User: The target is a CheW-like domain-containing protein: MKDAFDEFKAVAFKIGSEEFAFHVEQVLSIEKTQRVTVVPAMPKHVQGVINLRGTITPVINLSTLLFSEAESNPHDYSSQRYIVVKYEDKPFALVVDEATDVLDIPHDSIQTNTITDQNIPSYLTGISKLENRLLTILDVDQLLISEASALKHETLNHSLGSVEHEIQHSR

The starting minibinder is: SKEELKELAGVFDLPTFADRIARLRSVSERLGVNFDEPLNALEKLAKEGPPEYNEIINAGIALITSYLSIAAYPALKNQ

Folding the sequences together gives this model.
């Protein structure tokens, strides 16, 4: 009954010209951006914190975390949003260029078999083809774990941009 | 680990910024996560003392606590 039409609900968003999705269960809210309290000497992708309804919430620029910085600068910063996600009851605000949609993604629209033999980040779970849209599905928990693990190694250099280029370029 | 998560949960129960920063430095070292530069910066702000720095210091303590909490949950919740 409940599994006959396997699909999941997702929050879609853009960084630059690329479209991504998080599983809706991992998203607490979508918020307008607000002034950030900057914390000195943090990694570039960490903008600082906000007070989100009484909870001090780290603000992470997802574009900077996933890519080299040039491709992901928005034309209009007023379209930027926080996608507030949850890891182990702690909120994190991820900055995206635009929140585009909340939609159902059919499991049969997801292609996972083309990425099995590459240095693919653990947080990239698949790519959904929906008519004229290509949505890269990201796992929030694995994304945050990967970021935290990156801080254990000074030379950490995995970025989604490098991996996506290899995926798109590889046959 | 459970011990590091307990220590992180209690950071704001400590009485001073110096105590809180020292706790975070200790946990950071045990987890192998390098926050030396931001911890040094917060420590400097705490020593300089004017109350307008308190918001930045508290923000930094909270931020580093959040990241160390992720590192302290390595494989317990992931499949």
């Amino acid at each position: 009954m409940k599994d006959a039409f396997d699909e999941f609900k997702a929050v879609a968003f853009k960084i630059g010209s690329e479209e991504f999705a998080f599983h809706v269960e991992q998203v607490l809210s979508i918020e307008k951006t607000q002034r950030v309290t900057v914390v000195p000497a943090m990694p570039k992708h960490v903008q600082g914190v906000i007070n989100l309804r009484g909870t001090i919430t780290p603000v992470i620029n997802l574009s900077t975390l996933l890519f080299s910085e040039a491709e992901s600068n928005p034309h209009d910063y007023s379209s930027q949003r926080y996608i507030v996600v949850k890891y182990e009851d702690k909120p994190f605000a991820l900055v995206v260029d635009e929140a585009t949609d909340v939609l159902d993604i059919p499991h049969d629209s997801i292609q996972t078999n083309t990425i099995t033999d590459q240095n693919i980040p653990s947080y990239l779970t698949g790519i959904s083809k929906l008519e004229n849209r290509l949505l890269t599905i990201l796992d929030v928990d694995q994304l945050l774990i990967s970021e935290a693990s990156a801080l254990k190694h000074e030379t950490l250099n995995h970025s989604l941009g490098s991996v996506e280029h290899e995926i798109q370029h590889s046959r | 680990s459970k011990e590091e998560l307990k220590e992180l949960a209690g950071v704001f129960d400590l009485p001073t910024f110096a105590d809180r920063i020292a706790r975070l430095r200790s946990v950071s070292e045990r987890l192998g996560v390098n926050f030396d530069e931001p911890l040094n910066a917060l420590e400097k702000l705490a020593k300089e003392g004017p109350p307008e720095y308190n918001e930045i210091i508290n923000a930094g303590i909270a931020l580093i606590t959040s990241y160390l909490s992720i590192a302290a949950y390595p494989a317990l919740k992931n499949q």

Where do they meet?

Advisor: The binder's helix 4 lies across a largely hydrophobic target surface that includes V46, V49, I56, F92 and L144. Binder helix 3 covers the target loop around P40, and the preceding binder loop reaches target L151. All structures and binding effects here are computed predictions, with no experimental measurement behind them.

User: How would binding shift if the binder took on L to M at position 45?

Advisor: It would probably strengthen, and this mutant becomes the running best. On helix 3, both leucine and methionine only graze target P40. The flexible, unbranched methionine may settle more easily there, but the contacts don't explain the gain.

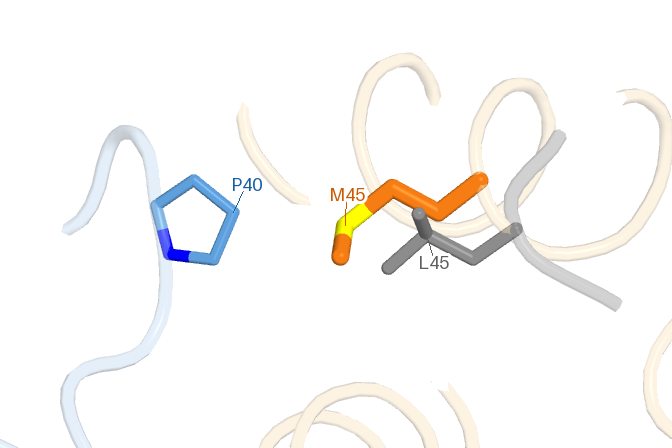
L to M at position 45, with the old side chain gray, the new one orange and target P40 blue. In every panel, a dashed line is a polar contact in that particular model; the text follows the consensus of the predictions, so the two can differ.

User: Is M to W at position 45 an upgrade over the running best?

Advisor: No, it's predicted to be a large downgrade, so M45 stays. Tryptophan rests against target P40 more fully than methionine does, but its rigid double ring may be too bulky here. More contact need not mean a better fit.

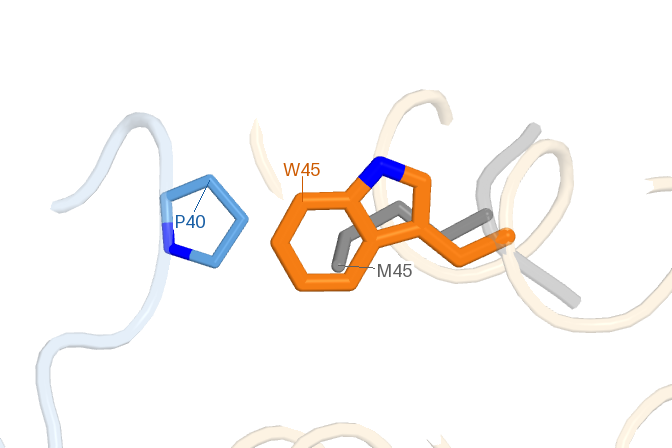
M to W at position 45, beside target P40.

User: Does Y to A at position 73 strengthen the binder's hold?

Advisor: No, predicted binding gets weaker, and Y73 is kept. This helix 4 position touches target Y87 and E88 either way, but a methyl group presumably covers them less well than a ring.

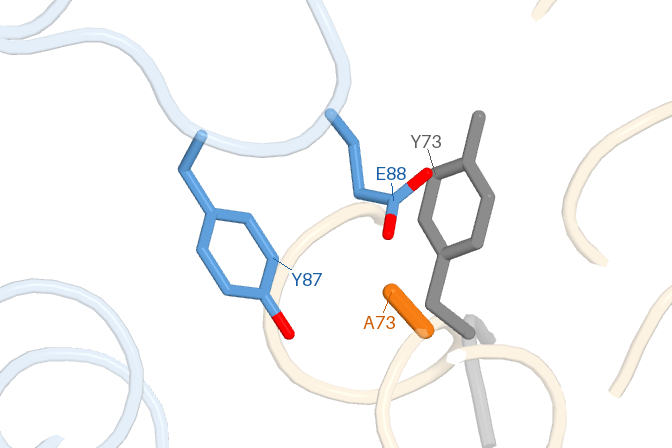
Y to A at position 73, with target Y87 and E88.

User: How would binding shift with A to M at position 62?

Advisor: It would likely weaken, so A62 remains. Alanine on helix 4 already meets target I56, and methionine finds no new partner. The space probably suits a short side chain.

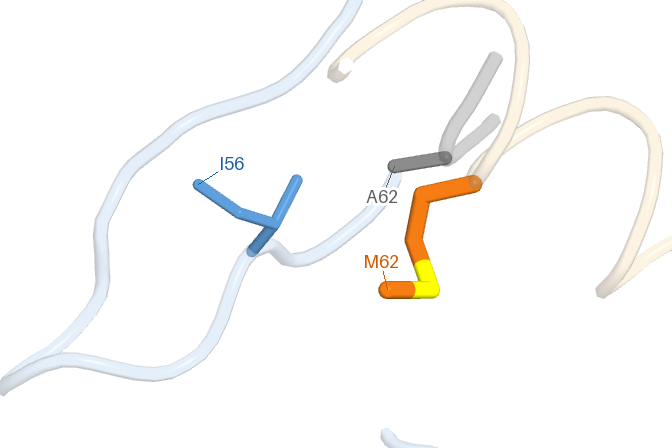
A to M at position 62, next to target I56.

User: Is F to I at position 35 an upgrade?

Advisor: No, it's a predicted downgrade, and F35 stays. From its binder loop, phenylalanine nestles against target M42 and L151, whereas isoleucine makes no lasting target contact. Both are hydrophobic, so the ring's reach and shape seem to matter.

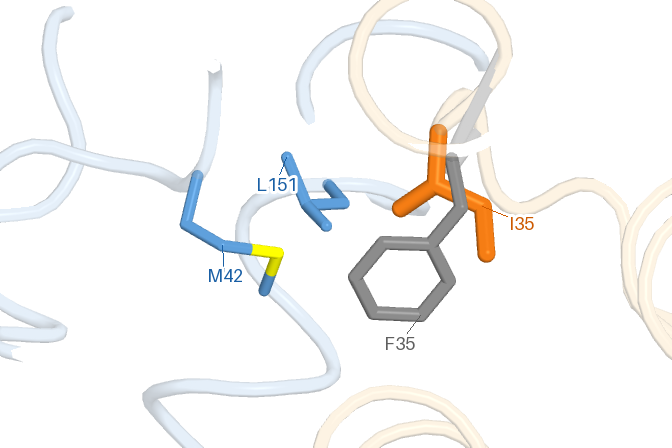
F to I at position 35, with target M42 and L151.

User: Does Y to F at position 73 tighten the hold on the target?

Advisor: No, modelled binding weakens, so tyrosine is retained. Phenylalanine still lies against target Y87 and E88, and only the hydroxyl is gone. That polar tip may suit the surroundings of charged E88, though no specific hydrogen bond accounts for the difference.

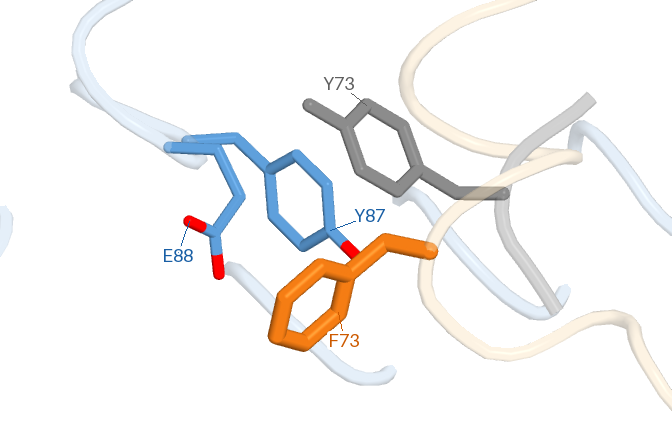
Y to F at position 73, beside target Y87 and E88.

User: What would P to E at position 74 do to binding?

Advisor: It would probably strengthen it, and E74 joins M45 in the running best. Proline has no consistent target contact, while glutamate hydrogen-bonds to target Y87 and leans against I145. Its carboxylate can accept a bond from the tyrosine hydroxyl, and its carbon stem suits a hydrophobic neighbour. Replacing proline may also steady this end of helix 4.

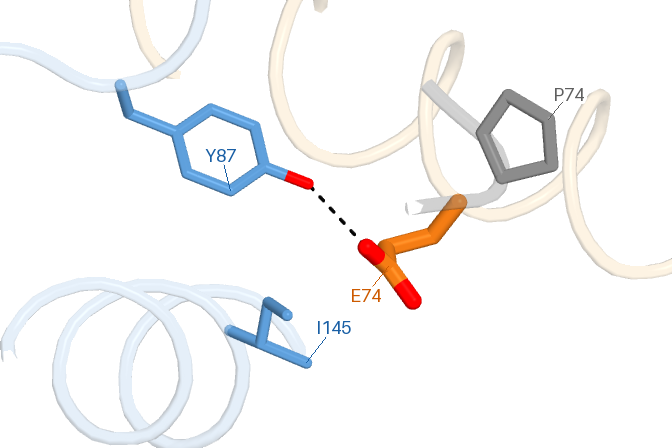
P to E at position 74, with target Y87 and I145.

User: Is I to M at position 70 an upgrade over the running best?

Advisor: No, it's computed to be a downgrade, so I70 stays. On helix 4, isoleucine sits among target Y87, F92, L144, I145 and A148, and methionine loses I145. Nearby, target Y87 gains packing with binder E74 but loses it with binder Y73. The pocket appears to prefer isoleucine's compact, branched shape.

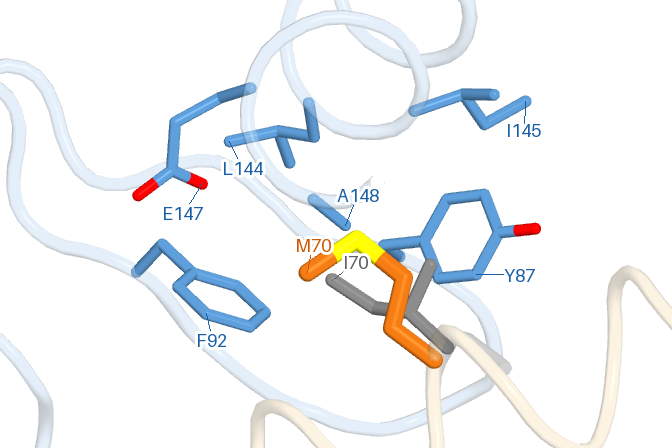
I to M at position 70, among target Y87, F92, L144, I145, E147 and A148.

User: Does E to H at position 29 strengthen binding?

Advisor: No, predicted binding stays roughly where it was, and the mutation is not kept. Neither side chain at this helix 2 position steadily engages the target, which may be why losing the negative charge matters little.

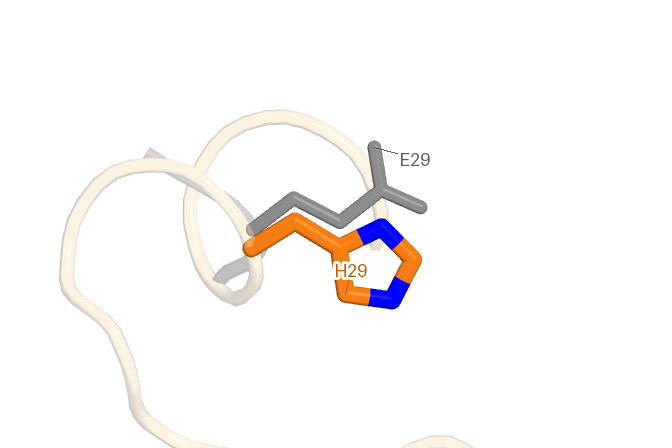
E to H at position 29, with no target residue close enough to draw.

User: How would binding shift if the binder took on A to G at position 59?

Advisor: It would probably strengthen, so G59 is carried forward. Alanine presses against target T37 and V49, while glycine only brushes V39, V49 and I56. Glycine usually costs helix stability, but removing the methyl may let helix 4 seat more comfortably on the target.

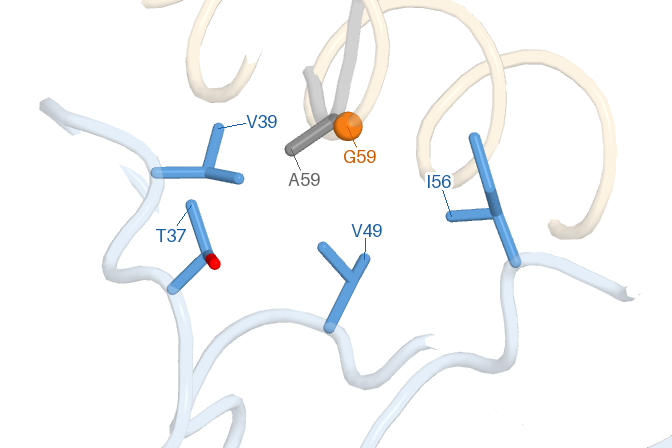
A to G at position 59, facing target T37, V39, V49 and I56.

User: Is G to E at position 32 an upgrade?

Advisor: No, it's a sideways move in the predictions, and G32 remains. Either residue in this binder loop just skims target K152. Glutamate could in principle pair with that lysine, but no salt bridge appears.

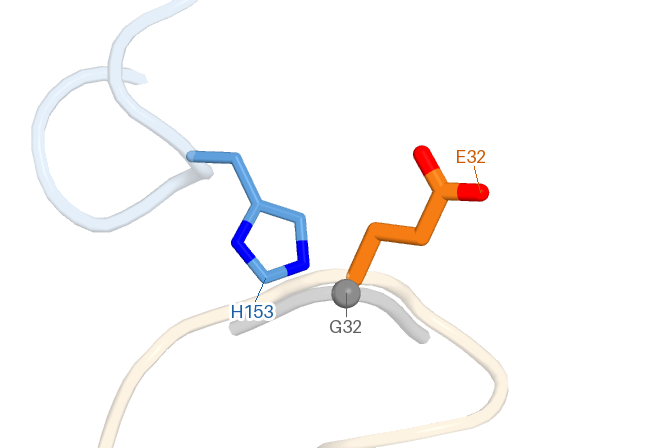
G to E at position 32, near target H153.

User: Does G to W at position 59 strengthen the binder's grip?

Advisor: No, binding is expected to get far weaker, so G59 stays. In place of glycine's light contacts, tryptophan meets target T37, V49, I50, N51 and I56, and binder M45 gains contact with target P40. However, binder E55 loses its hydrogen bond to target T37, binder L42 leaves target P40, and binder N34 leaves target T155. The ring probably acts as a wedge that displaces the surrounding interface.

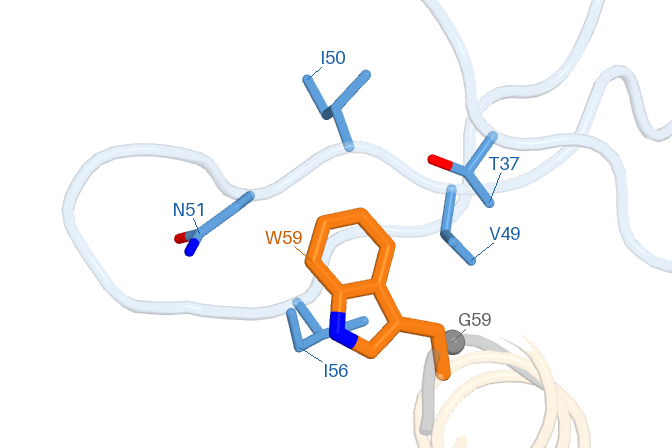
G to W at position 59, with target T37, V49, I50, N51 and I56.

User: How would binding respond to I to F at position 70?

Advisor: It would likely weaken sharply, and I70 is retained. Phenylalanine keeps target Y87, L144 and A148 but loses F92 and I145, while binder S69 parts from target K90. As with methionine, being hydrophobic seems insufficient without a matching shape.

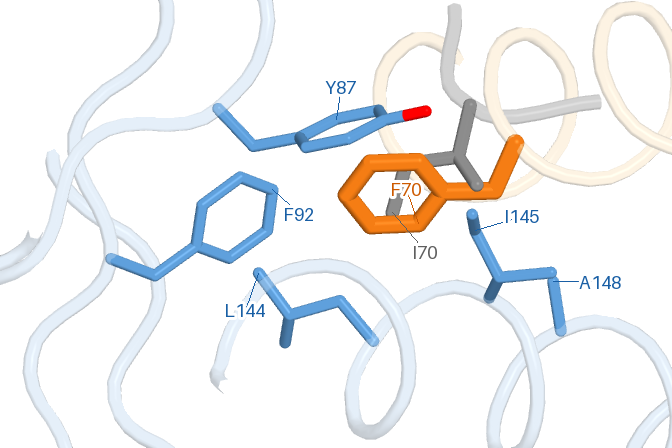
I to F at position 70, among target Y87, F92, L144, I145 and A148.

User: Is Y to H at position 73 an upgrade over the running best?

Advisor: No, it's predicted to be about level, so Y73 stays. Histidine preserves the contacts with target Y87 and E88. Since alanine and phenylalanine both fare worse than tyrosine, a ring with a polar group may be what counts, although histidine is compared in a binder that now carries G59 and E74.

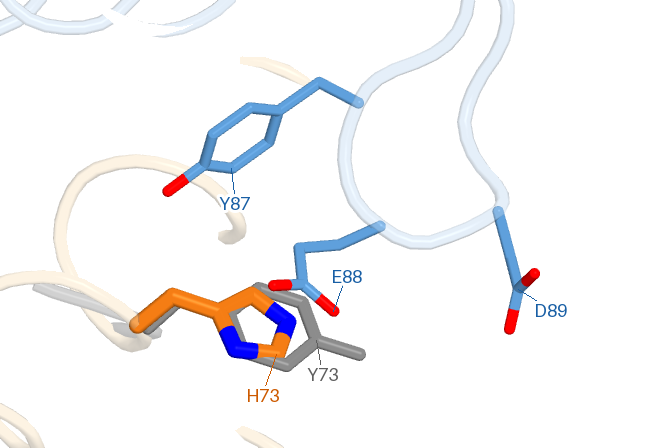
Y to H at position 73, beside target Y87, E88 and D89.

User: Does P to D at position 50 strengthen the hold on the target?

Advisor: No, computed binding is essentially unchanged, and P50 remains. Neither residue in this binder loop keeps contact with the target, so the added charge has no evident partner there.

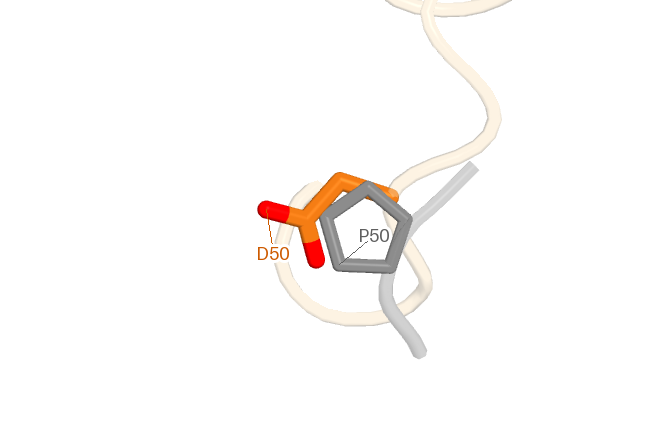
P to D at position 50, with no target residue near enough to show.

User: Which design is best overall?

Advisor: The one combining L to M at position 45, A to G at position 59 and P to E at position 74. It is predicted to bind far better than the start, with a confidently modelled interface.

Its sequence is: SKEELKELAGVFDLPTFADRIARLRSVSERLGVNFDEPLNALEKMAKEGPPEYNEIINGGIALITSYLSIAAYEALKNQ

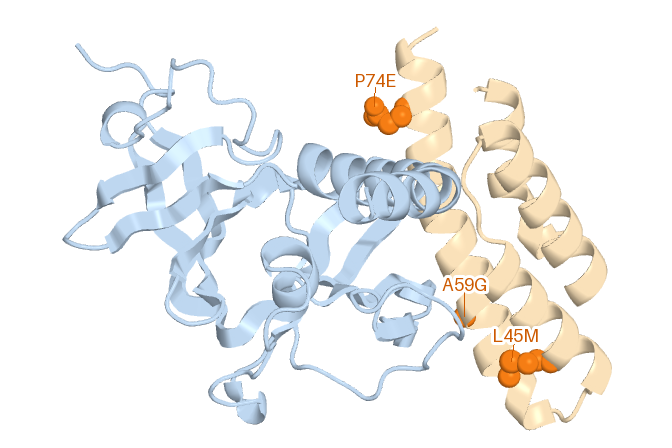
The whole final complex, with the target pale blue, the binder pale orange and side chains that differ from the start as orange spheres.

User: What does this target want from a binder?

Advisor: The predictions favor a closely fitting hydrophobic face on helix 4. Binder I70 suits the pocket around target F92 and I145 better than methionine or phenylalanine. Binder L63 covers the patch around target V46 and V49, and binder Y67 and E55 hydrogen-bond to target E147 and T37 respectively, though no mutation tests those roles. Where the helix passes target V49 and I56, small residues are favored: glycine at 59 and alanine at 62.

Around that core, the predictions favor a binder with phenylalanine at 35 reaching target L151, methionine at 45, a polar ring at 73, and glutamate at 74 bonding to target Y87. They disfavor added bulk at 59 or 62 and tryptophan at 45, and show no benefit from the charge changes tried at 29, 32 and 50.